# Designing a minibinder against ribosomal protein L17

The target is 50S ribosomal protein L17 from Holosporaceae.

Target sequence: MRHKQNKSKLNMKGGHRKSLFMNLSKSLIKTISDDKKIKTTLAKAKAFKPKVERMITTMKGFDSDEKIASVRRAVSFFGDKEFVMKHISLVSDKYKDRNGGYTRIIKLPRRKSDGSKMCFVELV

Starting binder: QQENLKEFFDIAEKKGLTPKEARELGAIFFGDDFDSALKEAKESGEFNESQMEQADLLLAAESNQ

Backbone model:
């Protein structure tokens, strides 16, 4: 008997959804080096956009008196200290003169398989 | 691992990290084995003179001579 229907096997567990947004955020941040963009559903993009923009603001703290705390927060969020080491200075340098608005959502036609609203997300 | 340490030293120099800050970030990025990694990299002979000085400074600032 499946007594866990409230916690369905699809993306309903908190750890699973957090991992999804962490992975999307890593994928987006990695585009800082190659100027590409990621493709996802509009629903996912809207949910993860404020989280990744908050993390970009946190990573900007690398150029401040709070550099240690900024690194700790970024490592905690991404779960990947090598990723943070390789990207935190690039992010802080790119956005040192910008406050917010680091991402752009570009709407796409619905996906034919299931009708989902799709989009690109890119770093500005 | 030695390339990541060299990259870290570049970041530390460009950002003007104090020895204390560099040790704290090194422990975050490289784990509890940061001092062992510094010693191993020094013995490898792959560090240039500036990188050797940075490694010596960080090791001296933590350990008693």
């Amino acid at each position: 008997m499946r007594h866990k229907q409230n916690k369905s096997k699809l993306n309903m567990k908190g750890g699973h959804r957090k991992s999804l947004f962490m992975n999307l955020s890593k994928s987006l941040i990695k585009t800082i080096s190659d100027d590409k963009k990621i493709k996802t559903t509009l629903a996912k993009a809207k949910a993860f956009k404020p989280k990744v923009e908050r993390m970009i603001t946190t990573m900007k703290g690398f150029d401040s008196d709070e550099k240690i705390a900024s690194v700790r927060r970024a490592v905690s969020f991404f779960g990947d200290k090598e990723f943070v080491m390789k990207h935190i200075s690039l992010v802080s340098d790119k956005y040192k003169d910008r406050n917010g608005g680091y991402t752009r959502i570009i709407k796409l036609p619905r996906r034919k398989s299931d009708g989902s609203k799709m989009c690109f997300v890119e770093l500005v | 691992q030695q390339e990541n340490l060299k990259e870290f030293f570049d970041i530390a120099e460009k950002k003007g990290l104090t020895p204390k800050e560099a040790r704290e970030l090194g422990a975050i990025f490289f784990g509890d084995d940061f001092d062992s990694a510094l010693k191993e990299a020094k013995e490898s002979g792959e560090f240039n003179e500036s990188q050797m000085e940075q490694a010596d400074l960080l090791l001296a600032a933590e350990s008693n001579q």

All structures and effects described here are predictions from a structural model, unverified by experiment.

## Asn4Asp and Glu21Asn

In the binder's first helix, Asn4 touches target Met85 and hydrogen-bonds to Lys86. In the second, Glu21 forms a salt bridge with target Lys67. Predicted binding moves neither up nor down, so the starting design remains the incumbent, the best so far.

Asp4 pairs with target Lys86 but lies near the like-charged Glu82, while Asn21 gives up its salt bridge. Gains and losses may cancel.

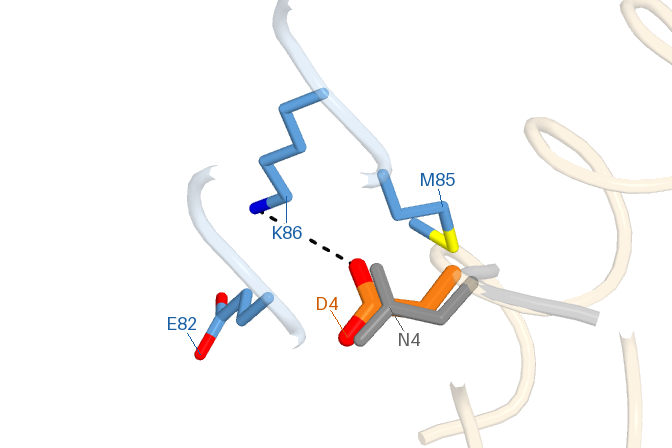
Asn4Asp beside target Glu82, Met85 and Lys86, with the old side chain gray, the new one orange and target residues blue. Each close-up shows one of several predicted models, with close polar atoms joined by dashes; the discussion ignores those that don't recur across predictions.

## Phe8Arg and Leu17Met

Binder Phe8 grazes target Met85, and Leu17, in a loop, rests on target Lys67. Under these mutations, predicted binding is worse.

Arg8 hydrogen-bonds to the backbone of target Met85 and Met17 reaches target Phe62, but binder Glu21 loses its salt bridge. Replacing an aromatic ring with a charge may cost more than the new contacts repay.

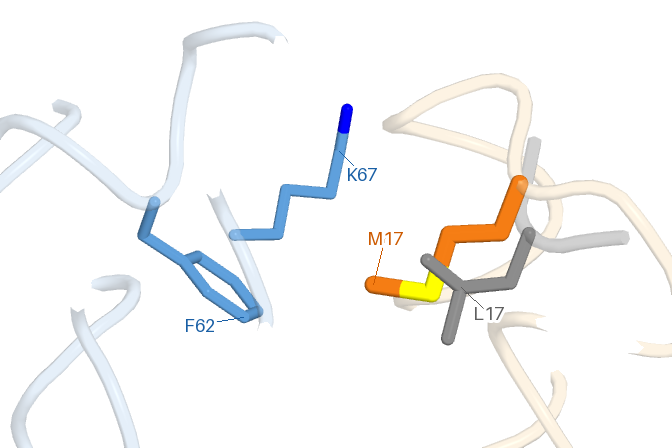
Leu17Met with target Phe62 and Lys67.

## Glu7Ile and Glu24Asp

Binder Glu7 forms a salt bridge with target Lys86, while Glu24 only brushes target Ile68. Introducing the pair leaves predicted affinity about the same.

Ile7 lies against target Met85 and Lys86, and Asp24 against Ile68. Nonpolar contact may substitute for the lost charge pair.

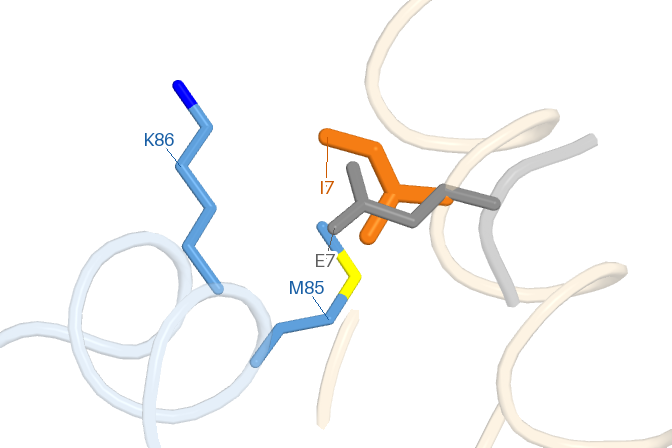
Glu7Ile with target Met85 and Lys86.

## Glu7Ile and Glu49Pro

Binder Glu7 again gives up its pairing with target Lys86, now alongside a mutation at Glu49, a fourth-helix residue with no stable target contact. The prediction shows no clear shift in binding.

Ile7 packs as before, and Pro49 stays off the interface. The salt bridge at position 7 appears replaceable.

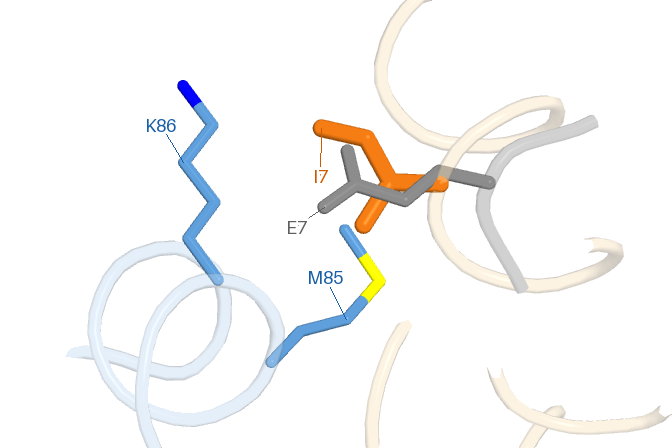
Glu7Ile beside target Met85 and Lys86.

## Leu17Glu and Leu25Lys

Binder Leu17 touches target Lys67, and Leu25, in the second helix, sits on target Phe62, Ile68 and Val71. With these substitutions, predicted binding is far worse.

The mutant has no reliable docked position. A likely cause is the cost of burying lysine's charge against a nonpolar patch, although Glu17 may contribute.

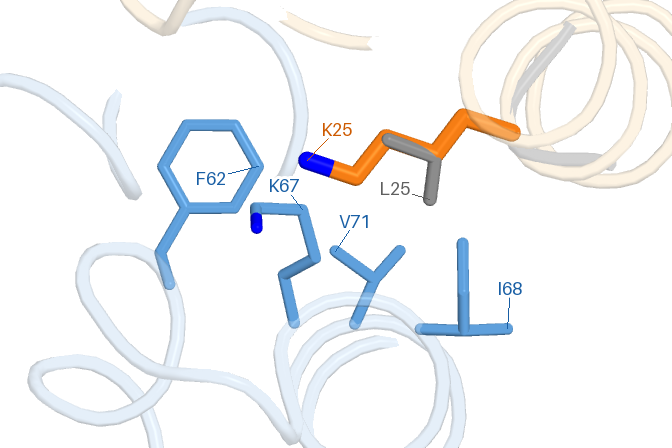
Leu25Lys laid onto the earlier design's pose, with target Phe62, Lys67, Ile68 and Val71.

## Glu24Trp and Phe29Asn

Binder Glu24 skims target Ile68, whereas Phe29 nestles against target Val71, Val84 and Met85. Introducing these mutations sharply lowers predicted affinity.

The model cannot place this binder with confidence. Small, polar asparagine probably fails to cover the hydrophobic surface beneath the ring, and the bulky tryptophan may add strain.

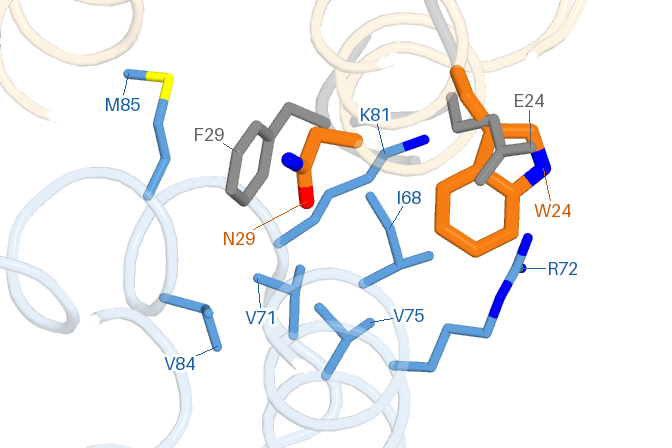
Phe29Asn and Glu24Trp laid onto the earlier design's pose, near target Ile68, Val71, Val84 and Met85.

## Glu7Asp and Lys15Ile

Binder Glu7 pairs with target Lys86. Lys15, in the same helix, lies along target Phe62 and Ser89 and forms salt bridges with Asp63 and Asp93. Predicted binding moves downward.

The shorter Asp7 hardly reaches the target, and Ile15 contacts target Phe62 and Lys67 without any charge pairing. Weakening both sites together may be the problem, or isoleucine may fit poorly near the acids.

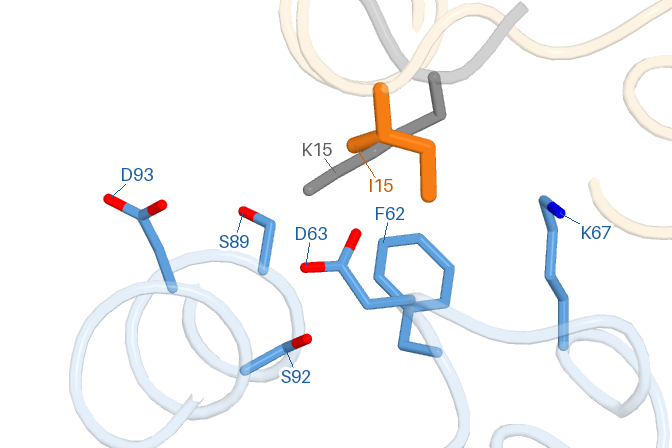
Lys15Ile with target Phe62, Asp63, Lys67, Ser89 and Asp93.

## Leu25Arg and Ile28Thr

Binder Leu25 covers target Phe62, Ile68 and Val71; a turn further on, Ile28 meets target Val71 and Arg72. Under this pair, computed binding is much weaker.

No dependable pose emerges. Both mutations make the helix face more polar, which probably suits the surface around target Val71 poorly.

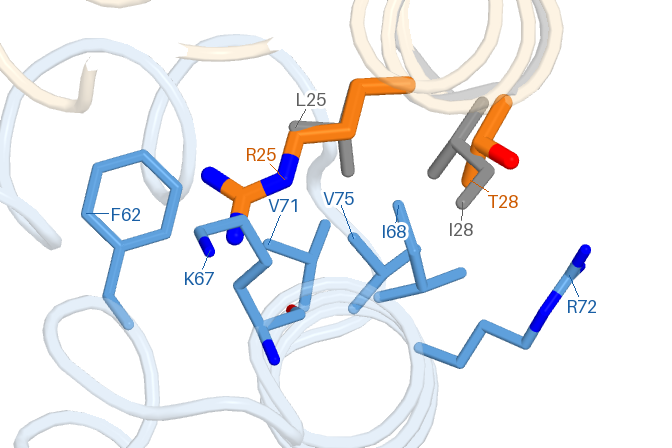
Leu25Arg and Ile28Thr laid onto the earlier design's pose, near target Phe62, Ile68, Val71 and Arg72.

## Ile28Val and Phe29Val

Binder Ile28 and Phe29 both contact target Val71, and Phe29 also reaches Val84 and Met85. Introducing the valines greatly decreases predicted affinity.

Val28 keeps target Arg72 and gains a backbone hydrogen bond to Lys81, while Val29 retains only Met85. Neither reaches target Val71, and neighboring contacts rearrange. Size seems to matter here as well as hydrophobicity.

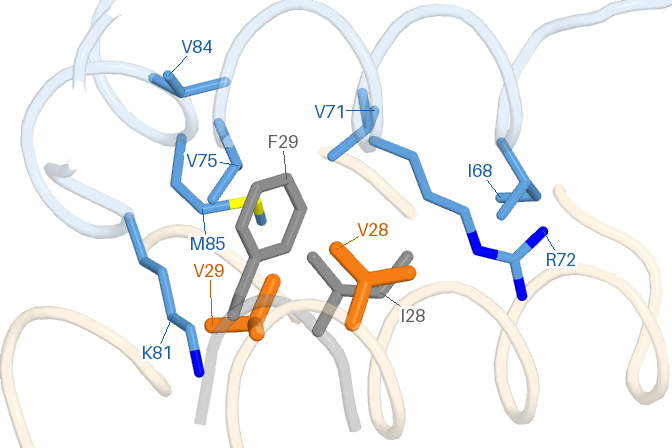
Ile28Val and Phe29Val near target Val71, Arg72, Lys81, Val84 and Met85.

## Lys15Ser and Glu24Asp

Binder Lys15 pairs with target Asp63 and Asp93, and Glu24 lightly touches target Ile68. Predicted binding holds roughly level.

Ser15 keeps only its contact with target Phe62, and binder Glu21 loses its salt bridge. Closer packing of binder Asp24 on target Ile68, and of binder Phe8 on target Met85, may compensate. Lost charge pairs at position 15 therefore seem insufficient to explain the Glu7Asp and Lys15Ile result.

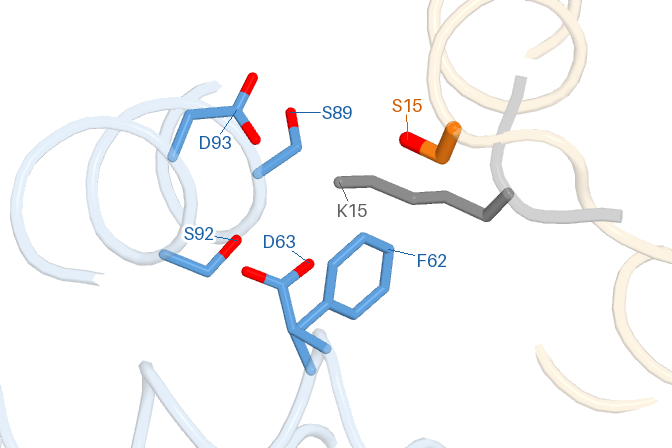
Lys15Ser with target Phe62, Asp63, Ser89 and Asp93.

## Glu7His and Ile11Phe

Binder Glu7 pairs with target Lys86, and Ile11, a turn along, spans target Phe62 and Met85. Under these mutations, modelled binding is worse.

His7 touches target Met85 and Lys86 without a salt bridge, and Phe11 keeps only Phe62. The larger ring may fit awkwardly, but its effect cannot be separated from the histidine's.

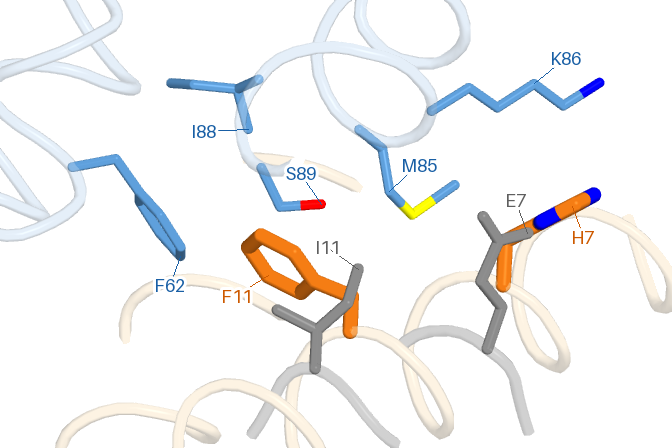
Ile11Phe and Glu7His near target Phe62, Met85 and Lys86.

## Gly16Lys and Met52Ala

Neither binder Gly16, in the loop, nor Met52, in the fourth helix, makes lasting contact with the target. Substituting them leaves predicted affinity essentially unchanged.

The new side chains also stay clear of the target, which probably explains the tolerance.

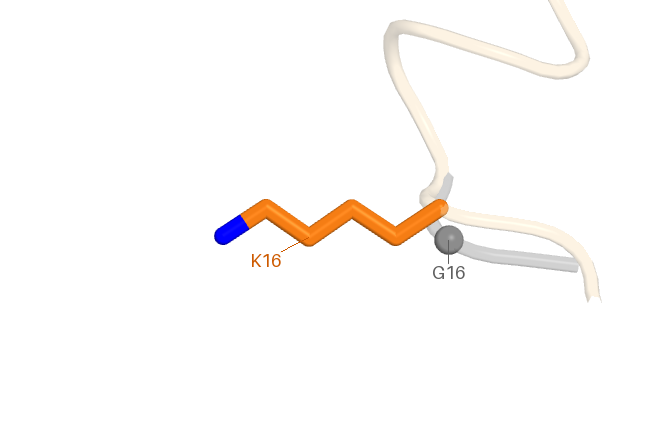
Gly16Lys, with no target residue close enough to draw.

## Ile11Pro and Phe30Val

Binder Ile11 rests on target Phe62 and Met85, and Phe30 also leans on that methionine. Predicted binding falls steeply.

The mutant lacks a trustworthy pose. Proline cannot donate a backbone hydrogen bond and probably disrupts the first helix, while valine offers less nonpolar surface than phenylalanine.

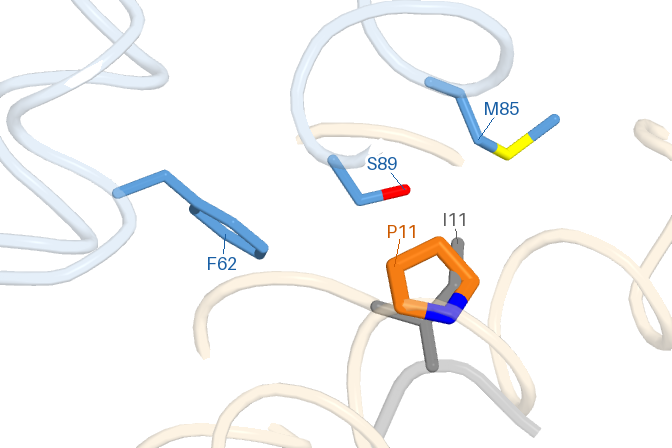
Ile11Pro with target Phe62, Met85 and Ser89.

## Ile11Thr and Glu21Leu

Binder Ile11 spans target Phe62 and Met85, and Glu21 pairs with target Lys67. Under these mutations, predicted binding is largely unaffected.

Thr11 keeps only target Phe62, while binder Leu21 and Ile28 pick up target Ile68, perhaps offsetting the losses. Phe11 also lost target Met85, so that loss alone is unlikely to explain its mutant's decline.

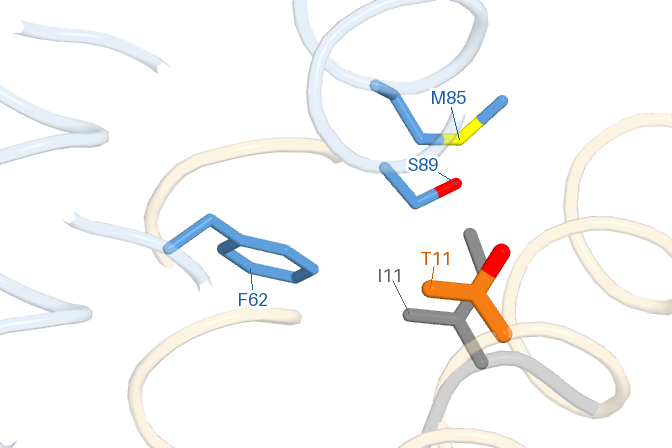
Ile11Thr with target Phe62, Met85 and Ser89.

## Lys15Arg and Leu25Val

Binder Lys15 pairs with target Asp63 and Asp93, and Leu25 covers target Phe62, Ile68 and Val71. Introducing the pair makes little difference to predicted affinity.

Arg15 preserves the salt bridges. Val25 retains only target Val71, but binder Glu24 now meets target Ile68. Position 25 seems to accept a smaller nonpolar residue more readily than a charged one.

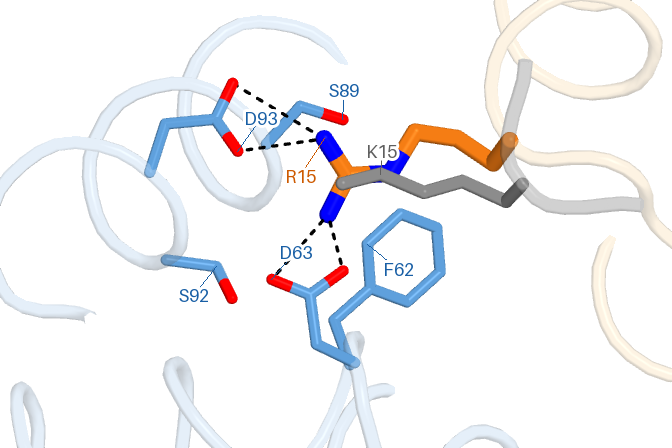
Lys15Arg with target Phe62, Asp63, Ser89 and Asp93.

## Leu17Phe and Ala27Met

Binder Leu17 touches target Lys67, while Ala27, in the second helix, has no persistent target contact. Predicted binding moves upward, and this mutant becomes the incumbent.

Phe17 reaches target Phe62 as well as Lys67, and Met27 stays off the interface. Binder Glu24 gains contact with target Ile68 and a salt bridge to Arg72, and binder Glu7 meets target Met85. Met17 also reached target Phe62, in a mutant that fared worse, so the ring's shape or the accompanying changes may make the difference.

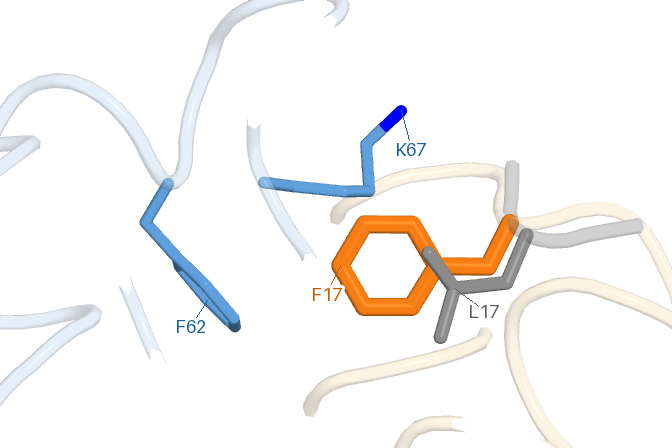
Leu17Phe with target Phe62 and Lys67.

## Lys14Tyr and Lys20Arg

In the incumbent, which carries Phe17 and Met27, first-helix Lys14 forms a salt bridge with target Asp93, and second-helix Lys20 has no regular target contact. Under these mutations, predicted binding is better, and both are kept.

Tyr14 hydrogen-bonds to target Asp93 and packs against it, while Arg20 remains off the interface. The ring may add useful surface while preserving a polar link, though neither mutation is tested alone.

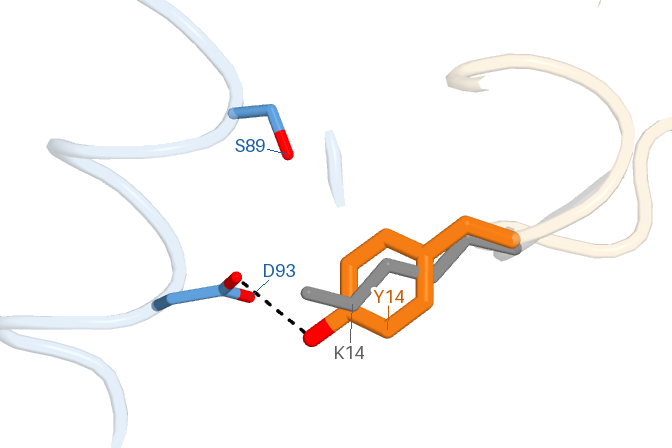
Lys14Tyr with target Ser89 and Asp93.

## What the target asks of a binder

The best design overall carries Lys14Tyr, Leu17Phe, Lys20Arg and Ala27Met, and is predicted to bind better than the starting design.

Final binder: QQENLKEFFDIAEYKGFTPREARELGMIFFGDDFDSALKEAKESGEFNESQMEQADLLLAAESNQ

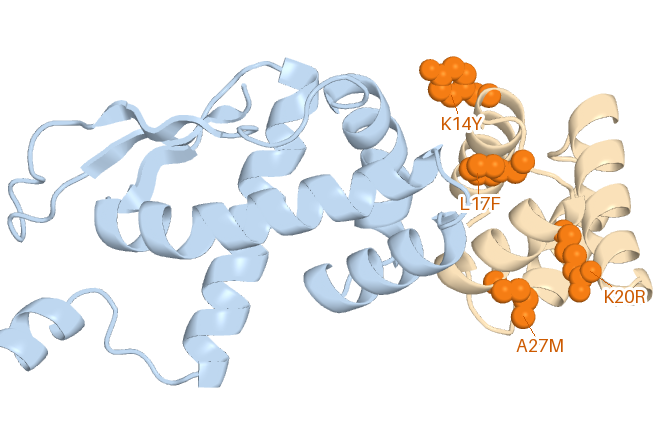
The final complex, with the target pale blue, the binder pale orange and side chains that differ from the start as orange spheres.

The predictions favor a hydrophobic face that covers target Phe62, Ile68, Val71, Val84 and Met85. Binder Leu25, Ile28 and Phe29 form its center, flanked by Phe8, Ile11, Phe17 and Phe30. Position 25 appears to need a nonpolar side chain, and positions 28 and 29 are best kept both nonpolar and large. Position 11 tolerates the compact threonine.

At the rim, the favored design places Tyr14 against target Asp93 and Lys15 by target Asp63 and Asp93. Binder Glu7, Glu21 and Glu24 pair with target Lys86, Lys67 and Arg72, respectively. These charge pairs seem more negotiable than the hydrophobic center, especially when new packing replaces them.

With the caution that every mutation is tested in a pair, the predictions argue against charge at binder position 25, polar or smaller residues at 28 and 29, and proline within the first helix.